A nanobody against the GIY-YIG domain of UvrC

How does a binder grip a surface where aromatic rings, charged side chains and the bare edge of a strand lie side by side? Covering the rings sheds water, but every polar group buried along with them needs a new partner. That was the problem posed by this site on the GIY-YIG domain of UvrABC system protein C from Oenococcus oeni.

The target sequence was: SQPGSYQMKDKNGKIIYVGKAKNLKNRVRSYFKAEHTGKTAELVANIHDFEFIVTNSDKEAFLLENTLIKRYRPYFNI

The starting nanobody was: QVQLVESGGGVVQPGRSLRLSCAASGFLSDVLVIGWYRQAPGKQRELVARITVETGTINYADSVKGRFTISRDNSKNTMYLQMNSLKPEDTAVYYCAALGFYNPYSGRGYWGQGTQVTVSS

Numbering runs sequentially along each chain and follows no antibody scheme. All structures and outcomes here were computed from models of the interface, not measured. Each variant was made from the best nanobody so far, the reference, and compared with it.

The first mutation was F101V in CDR3, where phenylalanine lay against the target's K25, R29, F50 and F52. The modelled interaction got weaker. No reliable binding pose emerged, probably because valine was too short to cover that patch.

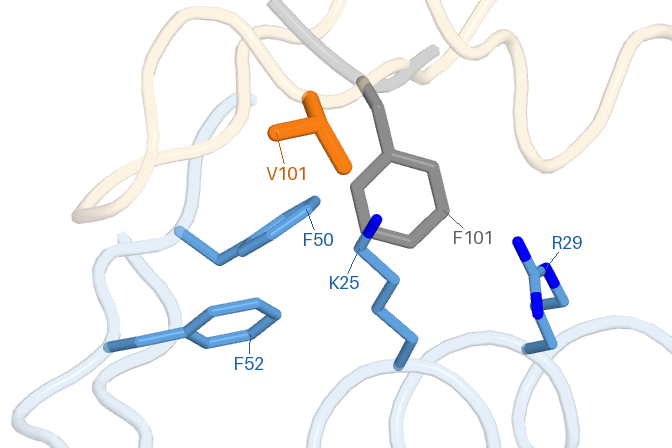
F101V beside target K25, R29, F50 and F52, with the old side chain gray, the new one orange and target residues blue. The close-ups each come from a single predicted structure, whose polar contacts are dashed; some don't hold up in repeat predictions, and the text doesn't count them.

Next came E54D, Y105E, S106N and G109Q together. The original residues, respectively, formed a salt bridge to target K33, bonded to the F52 backbone, touched E51, and bonded to H48 and D49. This variant underperformed in silico. It could not be placed with confidence, and no single mutation could be blamed.

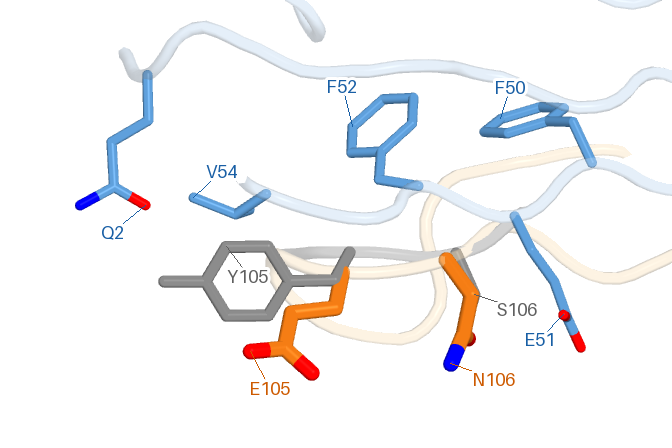
Y105E and S106N near target Q2, F50, E51, F52 and V54.

In CDR1, V33R replaced a valine resting on target F32. It was a better predicted binder and became the reference. Arginine kept the F32 contact and hydrogen bonded to the backbone of target V44 and I47. Its long stem apparently preserved the packing while its tip reached carbonyls that valine could not serve.

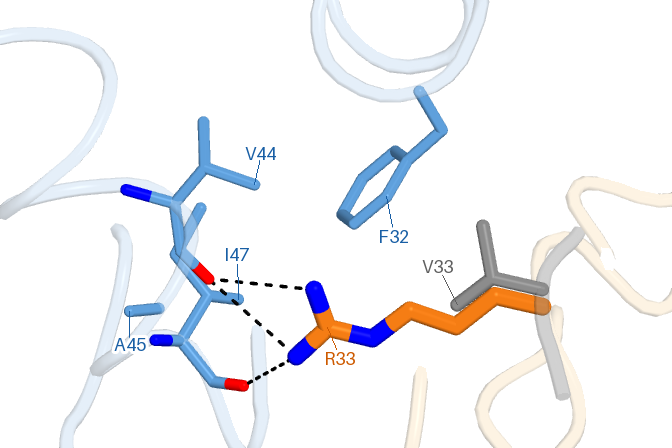
V33R among target F32, V44, A45 and I47.

A variant then combined E54W, T55Y, F101Y and S106V. Binder E54 and T55 had contacted target K33, F101 the aromatic patch, and S106 target E51. The set was expected to reduce affinity sharply. No dependable pose remained; crowding and the loss of E54's charge were plausible causes.

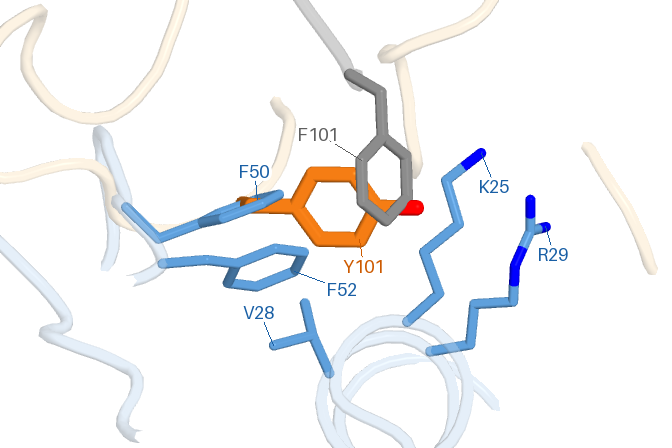
F101Y, laid onto the earlier pose, with target K25, V28, R29, F50 and F52.

G109N added a side chain to a CDR3 glycine whose backbone bonded to target H48 and D49. The modelled interaction got stronger, and the mutation was kept. The H48 bond survived, while binder Q44 gained a bond to target K11 and binder R50 met target A45. Yet the D49 bond, the K33 salt bridge and binder W111's contact with H48 disappeared, so the contacts gave no simple explanation.

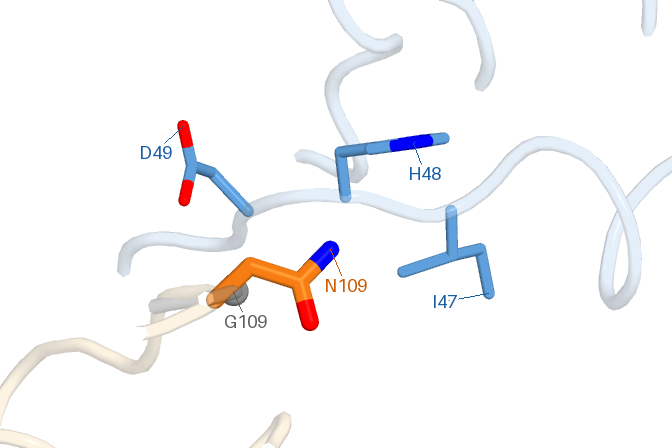
G109N alongside target I47, H48 and D49.

G107V altered another glycine, this one paired backbone to backbone with target F50. It was predicted to destabilize the complex greatly. Valine kept the bond and leaned on F50 itself, but binder L32 and F101 both lost touch with that residue. Despite new contacts elsewhere, the added bulk seemed to displace better packing partners.

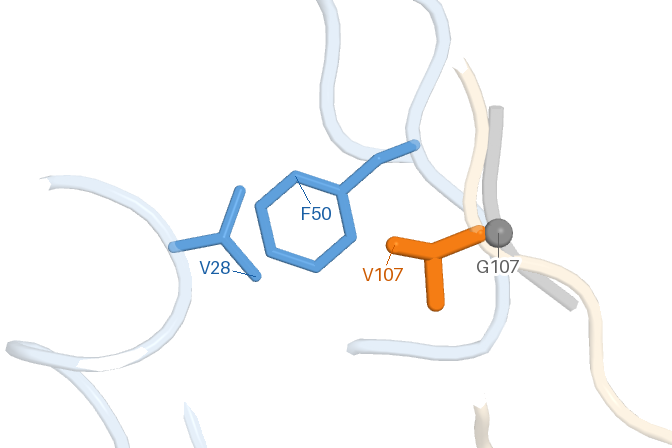
G107V with target V28 and F50.

Y105R exchanged a tyrosine that bonded to the backbone of target F52 and touched target V54. Predicted binding was essentially unchanged, and the reference stayed. Arginine lost the V54 contact but held the backbone bond, suggesting that the main chain mattered more here than the ring.

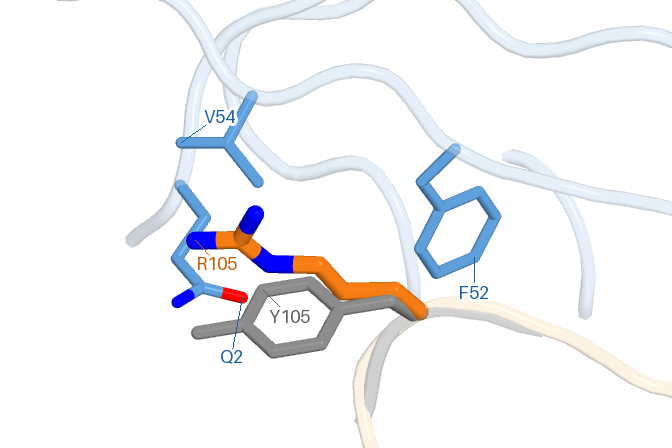
Y105R near target Q2, F52 and V54.

R33G, T57Q, G107T and R108S arrived as a group. Binder R33 had engaged target F32, V44 and I47, T57 had bonded to E35, G107 had paired with F50, and R108 had only grazed H48 and D49. The result was a far poorer predicted binder, without a trustworthy pose. Removing R33's bonds and filling the space at 107 could each have contributed.

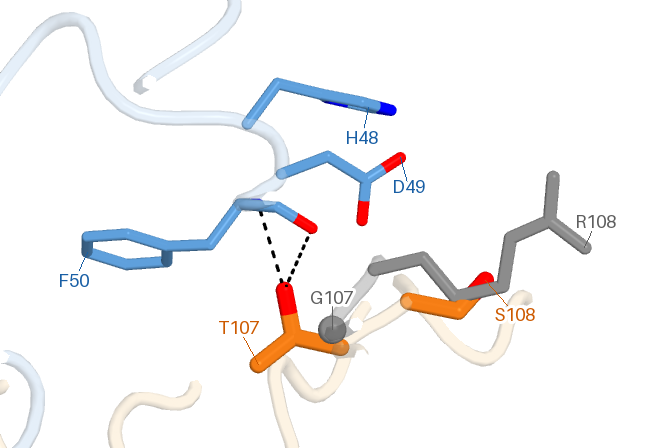
R108S and G107T beside target H48, D49 and F50.

R33M changed only the arginine that lay on target F32 and bonded to V44 and I47. It was expected to reduce affinity. Methionine packed against F32 and V44 but made neither backbone bond, and a new bond from binder Y37 to target H48 evidently did not compensate. Length alone seemed insufficient without a hydrogen bond donor.

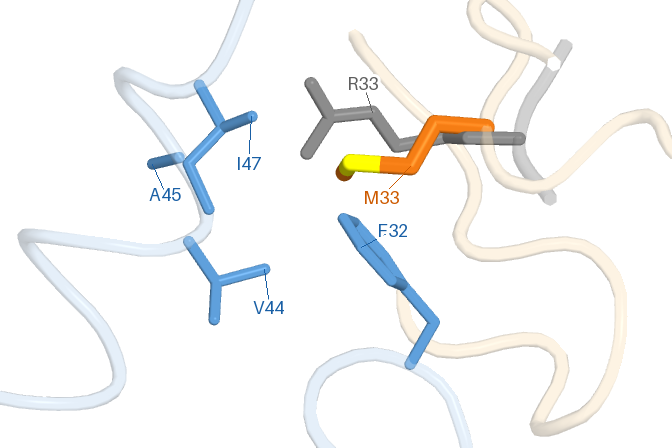
R33M among target F32, V44, A45 and I47.

Another variant carried T52M, T55D, Y105T and R108F. The two threonines had touched target F32 and K33, the tyrosine target F52 and V54, and the arginine had brushed H48 and D49. It underperformed badly in silico. With no credible pose to inspect, the cause remained unclear.

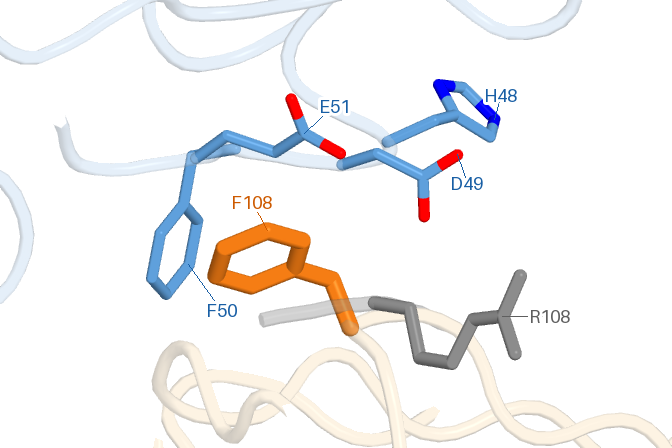
R108F, superimposed on the earlier pose, with target H48, D49, F50 and E51.

Then came R50Y, T57L, Y102R and Y105R. In CDR2, R50 had bonded to the backbone of target A45, and T57 to target E35. Binder Y102 had no steady partner, while Y105 held target F52 and V54. This combination was predicted to stabilize the complex and became the reference.

Binder Y50 now rested on target V44, L57 on A34, and R105, still backbone bonded, on F52 and V54. Framework Y37 and L47 met target H48 and A45, and the K33 salt bridge returned, although binder D30 lost its bridge to K25 and F101 withdrew from V28 and R29. Broader nonpolar packing may have outweighed the lost bonds, but no mutation could claim the credit alone.

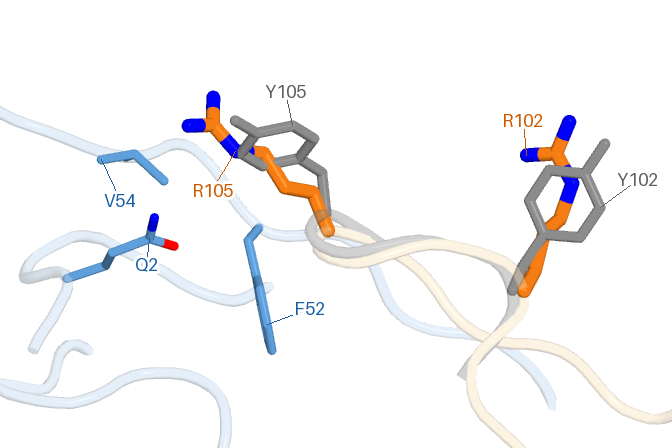
Y105R and Y102R with target Q2, F52 and V54.

G107E put an acid in place of the glycine paired with target F50. The modelled interaction became much weaker, and no convincing pose was found. As with valine, there was probably too little room, and burying a charge would have added to the cost.

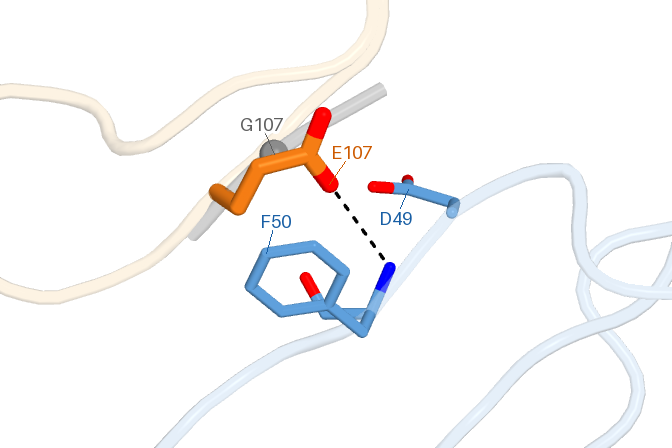
G107E next to target D49 and F50.

L57I, F101E, P104E and S106F followed. Binder L57 had touched target A34, F101 had covered K25, F50 and F52, P104 had skimmed K25 and F52, and S106 had met E51. Expected affinity fell steeply. The pose was uncertain, but a carboxylate facing the target's aromatic rings was one likely liability.

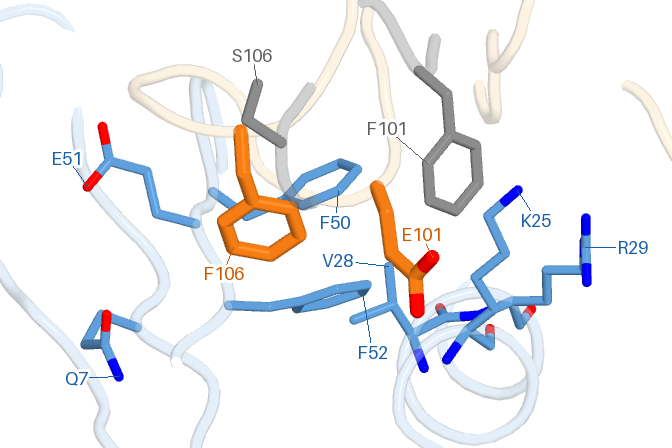
F101E and S106F, laid onto the earlier pose, near target K25, R29, F50, E51 and F52.

The next variant joined L57F, L99W, R105Y and S106G. Binder L99 had sat against target F32 and F50, while the other positions contacted target A34, F52, V54 and E51. This was a much poorer predicted binder, with no well-defined placement. Tryptophan may have been too large for the space beside those rings, though it was never tested alone.

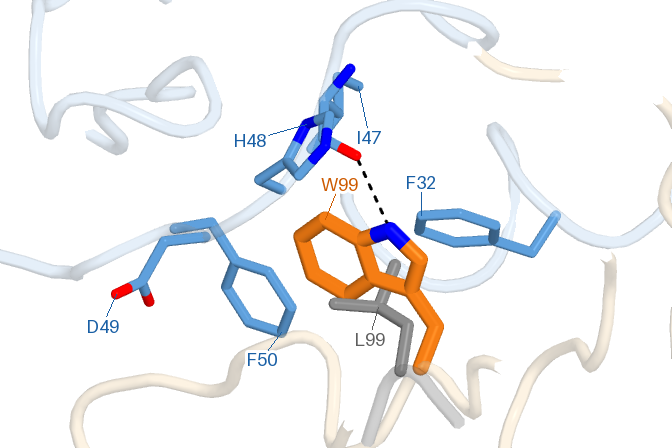
L99W amid target F32, I47, H48, D49 and F50.

L99V, F101Y, S106G and R108S all fell in CDR3, where the old residues contacted target F32, F50, K25, F52 and E51 and lightly brushed H48 and D49. They were predicted to destabilize the complex severely. Binder V99 traded target F32 for H48, Y101 bonded to the K25 backbone but left F52, and G106 made only glancing contact. Binder S108 gained a bond to D49, while N109 lost its backbone pairing with H48. The new polar contacts apparently could not repay the lost packing and pairing.

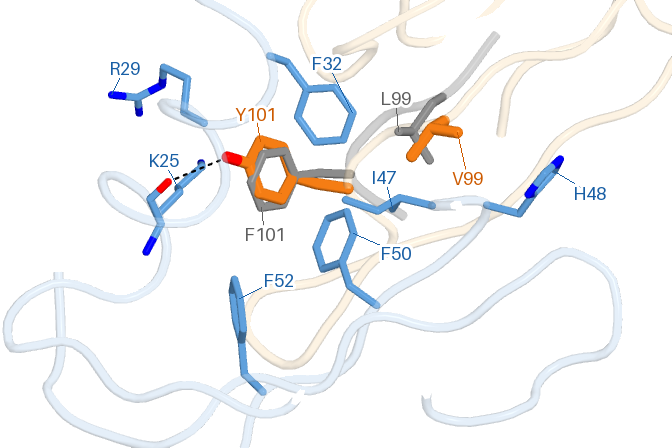
F101Y and L99V with target K25, F32, H48, F50 and F52.

R33V restored the original valine where arginine had contacted target F32, V44 and I47. The variant underperformed by a wide margin in silico. Valine retained only F32, and although binder D30 regained its bridge to target K25, the result again pointed to the value of arginine's bonds to the target backbone.

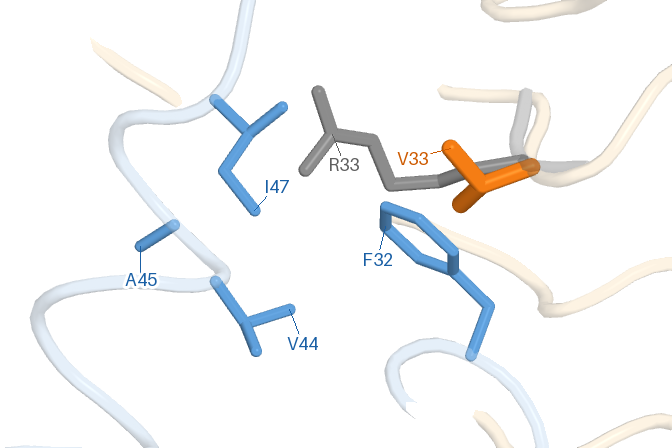
R33V among target F32, V44, A45 and I47.

The best design overall carried V33R, R50Y, T57L, Y102R, Y105R and G109N. It was a far better predicted binder than the start, with an interface modelled at moderate confidence.

Its sequence was: QVQLVESGGGVVQPGRSLRLSCAASGFLSDVLRIGWYRQAPGKQRELVAYITVETGLINYADSVKGRFTISRDNSKNTMYLQMNSLKPEDTAVYYCAALGFRNPRSGRNYWGQGTQVTVSS

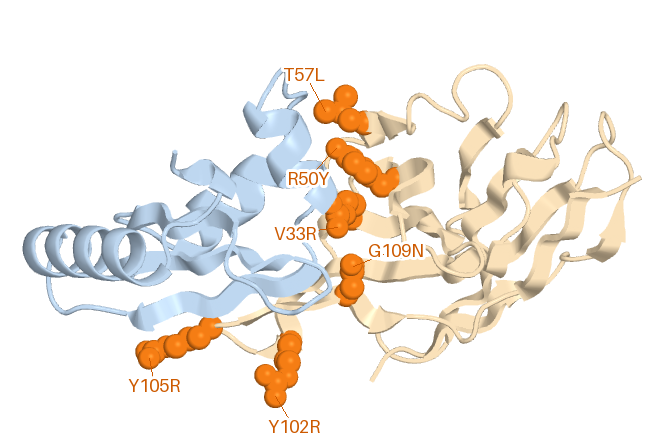
The whole final complex, with the target pale blue, the binder pale orange and side chains that differ from the start as orange spheres.

So what did this target want? The predictions favored a CDR3 running along its strand, with binder positions 105, 107 and 109 paired to the backbones of target F52, F50 and H48. Position 105 accepted tyrosine or arginine, 107 did best as glycine, and 109 preferred asparagine to glycine. They favored arginine at binder 33, spanning target F32 and the backbone of V44 and I47, with leucine at 99 and phenylalanine at 101 covering the target's rings. Binder Y50 and L57 extended the packing, although their support came only from a combined variant.

The things to avoid, in these models, were bulk or charge at binder 107, a side chain unable to donate hydrogen bonds at 33, and a small residue at 101. More tentatively, the predictions also argued against resizing L99 or making F101 more polar.